User: A lysine stands among the leucines on one helix of my target, a bacterial UPF0033 domain-containing protein. How does this antibody Fv meet it?

Target: MPADIHCDAELDASGLNCPLPLLKAKLELNRLASGQVLKVIATDAGSQRDFRAFAELAGHQLLREEADQGQYRYWLRKK

Starting design: VH: EVQLVQSGAEVKKPGASVKVSCKASGYTFTDFGMHWVRQAPGQGLEWIGGIDPDDGKTYYRRKFQGRVTMTADTSTSTVYMELSSLRSEDTAVYYCARALYSGTFFLGQFAYWGQGTLVTVSS VL: DVQVTQSPSSLSASVGDRVTITCRSSQSLQYYEGFYALSWYLHKPGKAPQLLIYDASYRASGVPDRFSGSGSGTDFTLTISSLQPEDFATYYCLQYPGNDLTFGQGTKVEIK

Predicted starting complex, target first:
């Protein structure tokens, strides 16, 4: 299983509760060009629905989600 | 695909009640708040209130407090809005709309809407 | 209670025109750094409303590039850079922080 999707930026939102992981990710995506990839690390389980809903609303591509041992990881390709 | 399907049109007399349903599909029902918005003939959009289907908490615009009840049935993924003591001014198309949920209704970004339910209140 | 005032109430324009609609709130809508709790909707008779812009300036998926939102604090603008025939509609802003959501009064856009 490929573990190394390329990312152009990484946001560590560990320890932050909803909605902060999503809001910080929105700010980081504003700094990226179309087609670039943001990796987000979060620890709030509620972030899963937030990132899925946000990708759908904004039209970003959620390339991969991972969840293990209370850590959640998201790779978002900016539209 | 997210879909919100509402119950059919209603005709009511003044003083009666109406209960409109909104059945959700294509997503985890309890993850997102559900809101109700109406438009009377010749008028703008008016927010009525909303419900968090996870815990059943409701929030109503003050104008409707005491006349509106919103409930959620998680077993059928359906939200209901009941409006009592109907008046002719309540004639409107009623819409359900799904919010982007982040534990509150402050992210009311309504990307998904039901088809609308016409409620007519006449003598 | 947050009040929102939308202007103009109606306008007439030709295909290709730049159209500007404003929405003003009675208090700041900022809810996070650079994010404002205001959205814009397009509504046509017989259809459900359609979300165009969220958080004042972010275009919802599927919304054409000609639609843009701007503003901060209390003053917000929806701009249609080149009006198309399908843009005949009434446009509404919505403020949404907290538990008291308020639509503006609407702006009807008519083609000459």
């Amino acid at each position: 299983m490929p573990a190394d999707i390329h990312c152009d930026a990484e946001l560590d939102a560990s320890g932050l509760n909803c909605p902060l992981p999503l809001l910080k990710a929105k700010l980081e995506l504003n700094r990226l060009a179309s087609g670039q990839v943001l990796k987000v690390i979060a620890t709030d389980a509620g972030s899963q629905r937030d990132f899925r809903a946000f990708a759908e609303l904004a039209g970003h591509q959620l390339l991969r989600e991972e969840a293990d041992q209370g850590q959640y990881r998201y790779w978002l390709r900016k539209k | 695909e997210v879909q919100l399907v509402q119950s059919g049109a209603e005709v009511k007399k003044p003083g009666a009640s109406v209960k409109v349903s909104c059945k959700a599909s294509g997503y985890t029902f309890t993850d997102f708040g559900m809101h109700w918005v109406r438009q009377a003939p010749g008028q703008g959009l008016e927010w009525i209130g909303g419900i968090d289907p996870d815990d059943g908490k409701t929030y109503y615009r003050r104008k409707f407090q005491g006349r509106v009840t919103m409930t959620a049935d998680t077993s059928t993924s359906t939200v209901y809005m009941e409006l009592s003591s109907l008046r002719s001014e309540d004639t409107a198309v009623y819409y359900c709309a799904r919010a982007l949920y982040s534990g509150t209704f402050f992210l009311g970004q309504f990307a998904y809407w039901g088809q609308g339910t016409l409620v007519t209140v006449s003598s | 209670d947050v009040q929102v005032t939308q202007s103009p109430s109606s306008l007439s324009a030709s295909v290709g025109d730049r159209v500007t609609i404003t929405c003003r709130s009675s208090q700041s809508l900022q809810y996070y750094e650079g994010f404002y709790a205001l959205s814009w909707y397009l509504h046509k008779p017989g259809k459900a409303p359609q979300l165009l812009i969220y958080d004042a300036s972010y275009r919802a998926s599927g919304v054409p590039d000609r639609f843009s939102g701007s503003g901060s604090g209390t003053d917000f603008t929806l701009t249609i850079s080149s009006l198309q025939p399908e843009d005949f509609a009434t446009y509404y802003c919505l403020q949404y922080p907290g538990n008291d959501l308020t639509f503006g009064q609407g702006t009807k856009v008519e083609i000459k």

Model: That lysine, target Lys26, forms a salt bridge with the binder's light Asp55. Light-chain aromatics cover the nearby leucines, while the heavy chain meets target Arg49, Ala53 and Glu56. Numbering is sequential along each chain, not by an antibody scheme. All structures and binding effects here are computational predictions, with no experimental measurements behind them.

User: Light Asp55 makes that bridge, and light Tyr58, also in CDR-L2, hydrogen-bonds to target Asn30. Explain whether the light D55S/Y58F variant gains or loses affinity compared with the start.

Model: It loses a great deal of predicted affinity, and no reliable pose emerges. Removing both the charge and the hydroxyl probably costs those polar contacts, though their shares cannot be separated.

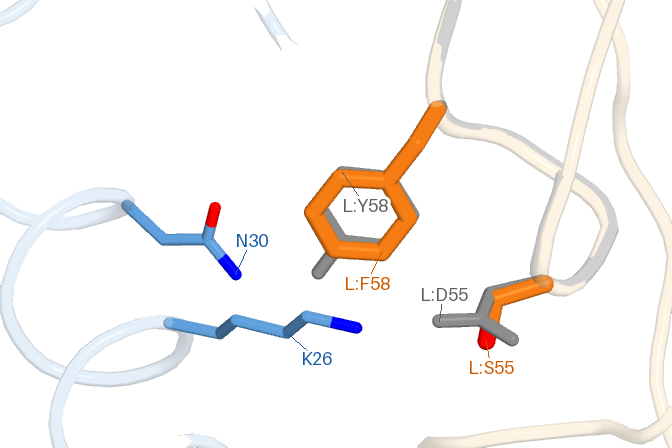
Light D55S/Y58F is laid onto the earlier pose, with old side chains gray, new ones orange, and target Lys26 and Asn30 blue. Dashes in these pictures mark polar contacts in a single prediction; the description keeps to bonds found in a majority of the models.

User: Light Phe35 in CDR-L1 rests on target Lys26 and Leu27. If light F35Y/Y58F were made, would it lose grip?

Model: Yes, its modelled grip would loosen sharply. The complex is too uncertain to show new contacts. Y58F recurs, which casts suspicion on it without clearing F35Y.

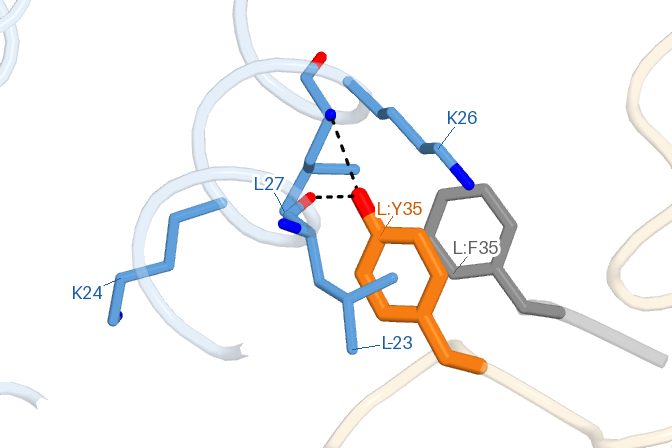
Light F35Y is shown with target Leu23, Lys24, Lys26 and Leu27.

User: Light Ser61 in CDR-L2 shares a backbone hydrogen bond with target Leu57. Is changing it along with Phe35, as light F35V/S61V, bad news for binding?

Model: Yes, the prediction is very bad news, with no dependable pose. Valine may be too short to replace the ring against target Lys26 and Leu27, but either substitution could be responsible.

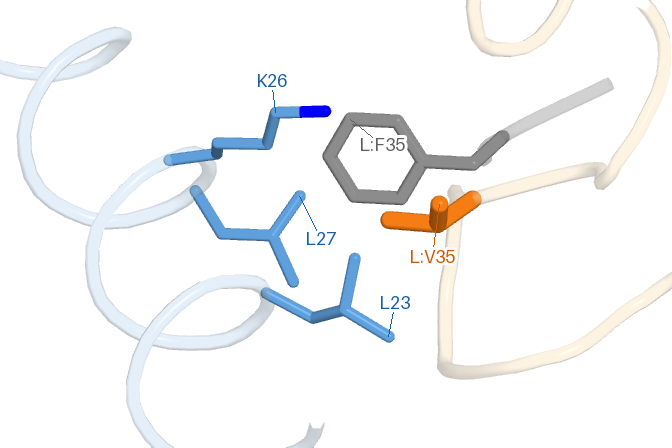
Light F35V is shown beside target Leu23, Lys26 and Leu27.

User: Heavy Phe32 in CDR-H1 touches target Ala53, and light Tyr54 in the framework touches target Leu57. Characterise the binding outcome of heavy F32Y with light Y54W.

Model: Predicted binding is impaired, so the start remains the current lead. Heavy Tyr32 keeps its contact, light Trp54 adds target Lys26 and Phe54, and heavy Arg98 gains a salt bridge to target Glu56. However, light Tyr58 stops packing on target Asn30, perhaps displaced by the bulky indole.

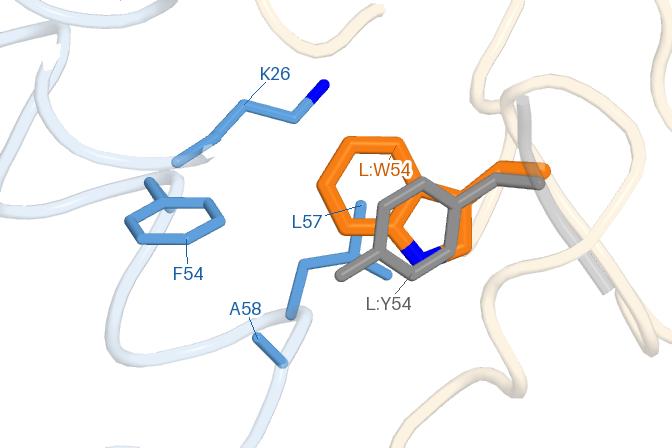
Light Y54W is shown among target Lys26, Phe54, Leu57 and Ala58.

User: In CDR-H3, heavy Ser102 only grazes target Arg49, as heavy Ala111 does target Leu57. Does heavy S102L/A111R gain or lose affinity?

Model: It gains a great deal of predicted affinity and becomes the current lead. Heavy Arg111 packs against target Leu57, heavy Leu102 has no lasting contact, and light Tyr31 leaves target Leu23. Arginine's long chain plausibly covers a surface that alanine scarcely reaches, though neither substitution is tested alone.

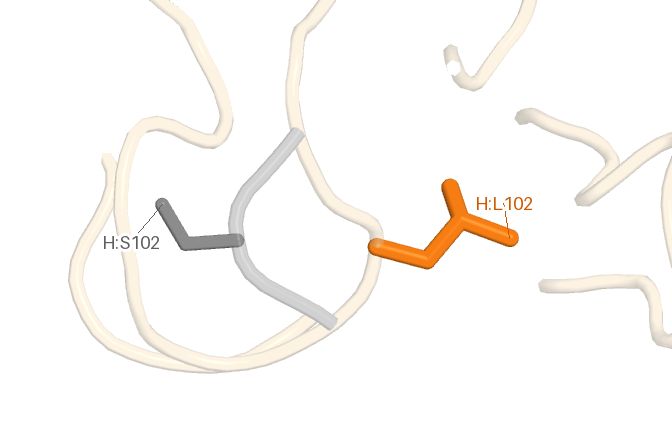
Heavy S102L is shown with the old binder laid onto the new pose and no target residue near enough to draw.

User: In this lead, heavy Tyr112 in CDR-H3 hydrogen-bonds to target Glu56, and light Tyr54 touches target Leu57 and Ala58. Would heavy Y112D with light Y54F lose grip?

Model: Yes, its predicted grip would loosen greatly. Light Phe54 touches target Phe54 and Leu57, and heavy Asp112 sits close to target Glu56. Trading a hydrogen bond for repulsion between two acids is a likely contributor.

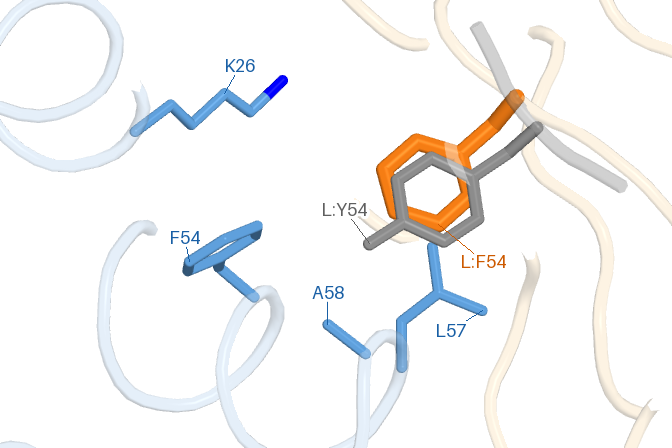
Light Y54F is shown with target Lys26, Phe54, Leu57 and Ala58.

User: Light Tyr32 in CDR-L1 lies across target Leu20, Leu23 and Leu27. Is light Y32D/Y54V bad news?

Model: Yes, very bad news for computed binding, and no trustworthy pose results. Aspartate suits a leucine patch poorly, and valine probably cannot fill the space beside target Leu57.

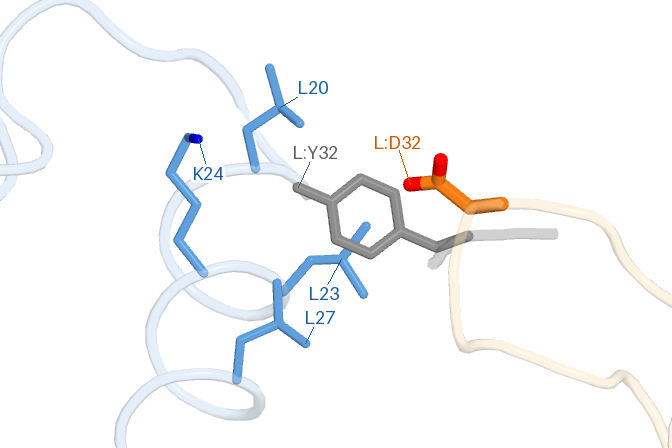
Light Y32D is laid onto the earlier pose beside target Leu20, Leu23, Lys24 and Leu27.

User: Heavy Phe106 in CDR-H3 touches target Leu22, while light Asn99 in CDR-L3 has no stable contact. Characterise the outcome of heavy F106L with light N99G.

Model: Predicted binding is essentially unchanged, and the substitutions are not kept. Neither new residue holds a target contact, which suggests that the ring's contact with target Leu22 is dispensable.

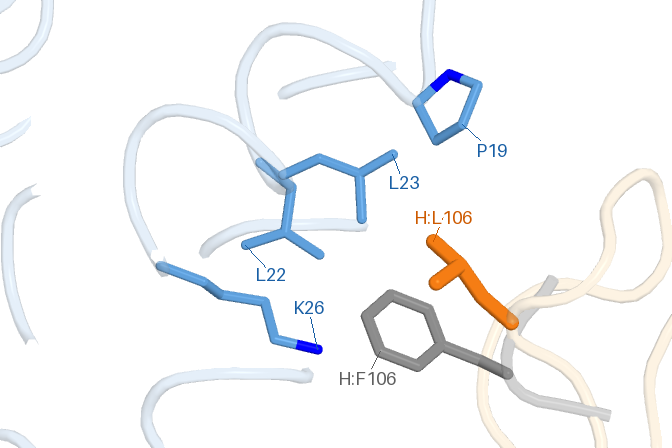
Heavy F106L is shown with target Pro19, Leu22, Leu23 and Lys26.

User: Returning to the rings on target Ala53 and Leu57, explain whether heavy F32Y with light Y54F gains or loses affinity.

Model: It loses heavily in predicted affinity. Both rings keep their contacts, and light Phe54 adds target Phe54, so the contacts do not explain the loss.

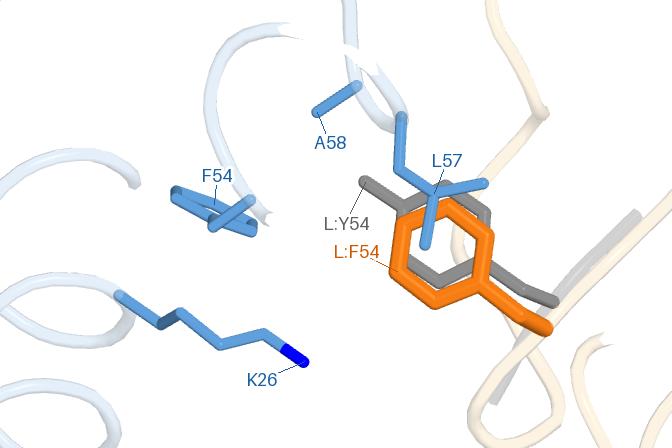
Light Y54F is shown near target Lys26, Phe54, Leu57 and Ala58.

User: Heavy Tyr101 and Tyr112 in CDR-H3 hydrogen-bond to target Asp50 and Glu56, respectively. Would heavy Y101K/Y112N lose grip?

Model: Yes, its grip is expected to loosen. Heavy Lys101 lands near the like charge of target Arg49, heavy Asn112 finds no steady partner, and heavy Asp31 loses its backbone hydrogen bond to that arginine. Repulsion and lost bonds probably both contribute.

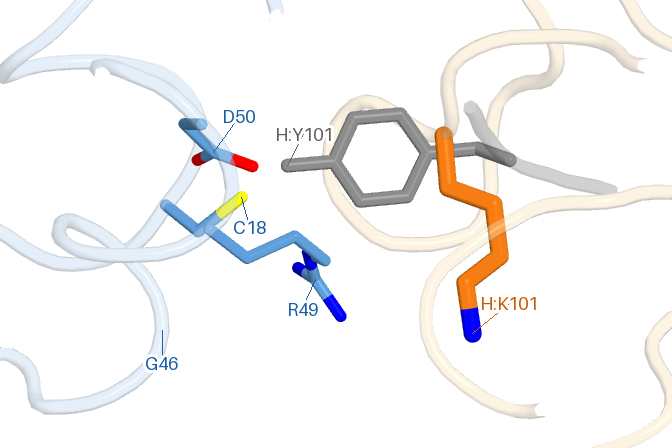
Heavy Y101K is shown with target Cys18, Gly46, Arg49 and Asp50.

User: In the current lead, heavy Asp31 also packs against target Arg49, next to heavy Phe32 on target Ala53. Is heavy D31S/F32V bad news?

Model: Yes, it is predicted to be very bad news. Both smaller residues merely brush their partners, suggesting that CDR-H1 needs enough reach to meet this helix.

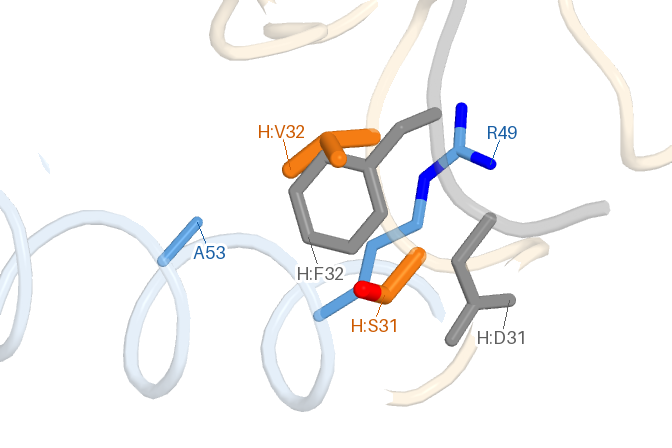
Heavy D31S/F32V is shown with target Arg49 and Ala53.

User: Heavy Arg111 and light Ser61 both meet target Leu57, by packing and by backbone bonding. Characterise the outcome of heavy R111F with light S61I.

Model: Modelled binding is severely impaired. Both contacts persist, and light Ile61 adds packing on target Leu57 and Gly59. Elsewhere, CDR-L1 rearranges its contacts, heavy Asp31 loses its bond to target Arg49, and light Tyr54 leaves target Ala58. The hydrophobic replacements may shift the whole fit, so touching Leu57 seems insufficient by itself.

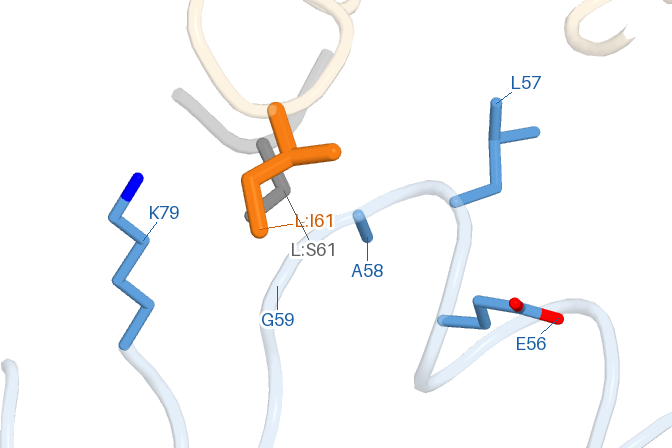
Light S61I is shown with target Glu56, Leu57, Ala58, Gly59 and Lys79.

User: Heavy D31G/Y112T replaces residues that bond to target Arg49 and Glu56. Does it gain or lose affinity?

Model: Its computed affinity falls steeply. Heavy Gly31 hardly reaches target Arg49 and heavy Thr112 has no stable contact. Those losses apparently outweigh a new hydrogen bond from heavy Arg111 to the backbone of target Leu57.

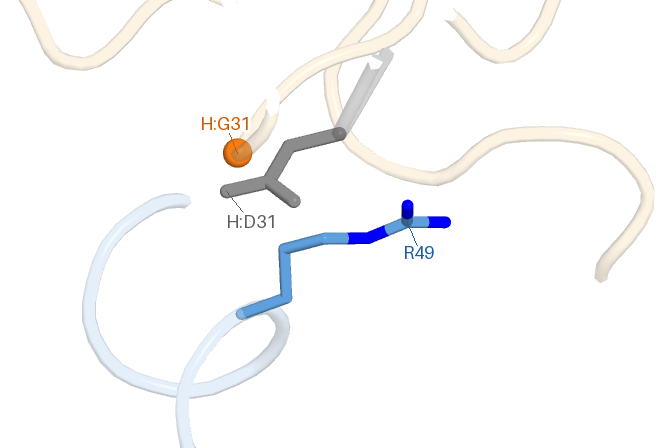
Heavy D31G is shown beside target Arg49.

User: Neither heavy Asp52 in CDR-H2 nor heavy Gly108 in CDR-H3 consistently touches the target. Would heavy D52Y/G108I lose grip?

Model: No, its predicted grip would tighten, making it the current lead. Heavy Tyr52 hydrogen-bonds to target Arg49, and heavy Phe106 gains target Pro19. Tyrosine's longer reach is a plausible reason, though heavy Ile108, without a steady contact, might help by stiffening its loop.

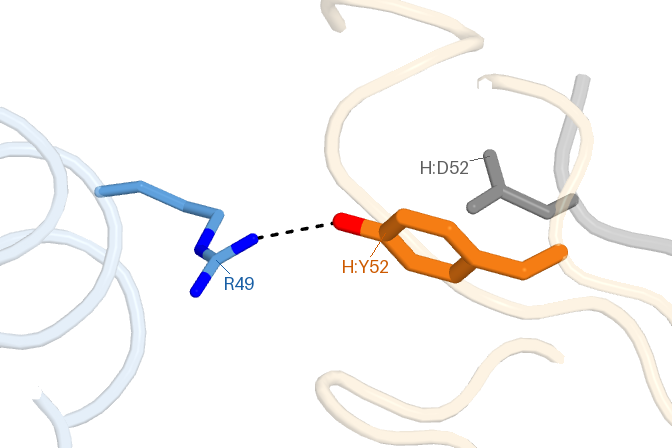
Heavy D52Y is shown beside target Arg49.

User: Light Tyr58 bonds to and rests on target Asn30, while nearby light Ala60 skims target Leu57. Is light Y58H/A60Y bad news?

Model: Yes, very bad news in the prediction. Light His58 loses target Asn30. Light Tyr60 packs on target Leu57 as heavy Arg111 leaves it, and heavy Asp31 and Phe32 lose their packing. Crowding may tilt the binder, at a cost that a new salt bridge from heavy Asp54 to target Arg49 does not repay.

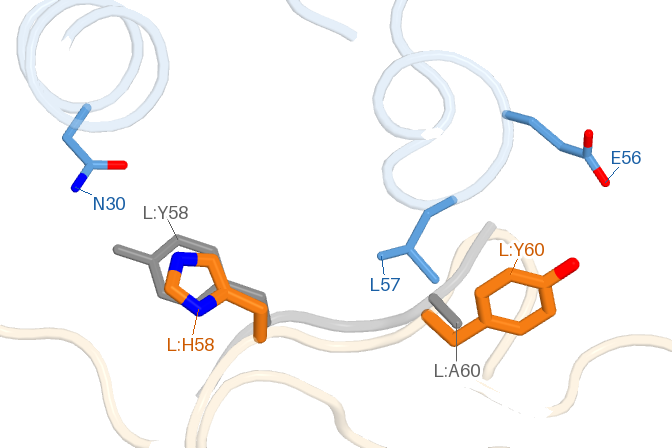
Light Y58H/A60Y is shown with target Asn30, Glu56 and Leu57.

User: Which design is best overall?

Model: The one carrying heavy D52Y/S102L/G108I/A111R and the original light chain. It is predicted to bind far better than the start, with a confidently modelled interface.

Final design: VH: EVQLVQSGAEVKKPGASVKVSCKASGYTFTDFGMHWVRQAPGQGLEWIGGIYPDDGKTYYRRKFQGRVTMTADTSTSTVYMELSSLRSEDTAVYYCARALYLGTFFLIQFRYWGQGTLVTVSS VL: DVQVTQSPSSLSASVGDRVTITCRSSQSLQYYEGFYALSWYLHKPGKAPQLLIYDASYRASGVPDRFSGSGSGTDFTLTISSLQPEDFATYYCLQYPGNDLTFGQGTKVEIK

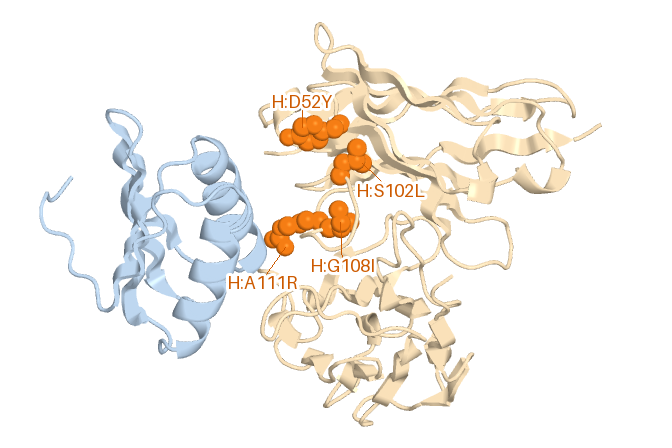
The whole final complex shows the target in pale blue, the binder in pale orange, and side chains that differ from the start as orange spheres.

User: What does this target want from a binder?

Model: On the light chain, the predictions favor aromatic Tyr32 and Phe35 over the patch around target Leu27, acidic Asp55 against target Lys26, and Tyr58 bonding to target Asn30. Around target Leu57, they favor light Tyr54, small residues at light 60 and 61, and the long heavy Arg111.

Elsewhere on the heavy chain, they favor Asp31 and Phe32 against target Arg49 and Ala53, and tyrosines at 52, 101 and 112 hydrogen-bonding to target Arg49, Asp50 and Glu56, respectively. Because substitutions come in pairs, each individual preference is an inference.

Both predicted gains come from positions that previously made little or no contact. The predictions disfavor shortening most established contact residues, placing charge on the leucine patch, bringing like charges near target Arg49 or Glu56, and adding light-chain bulk around target Leu57.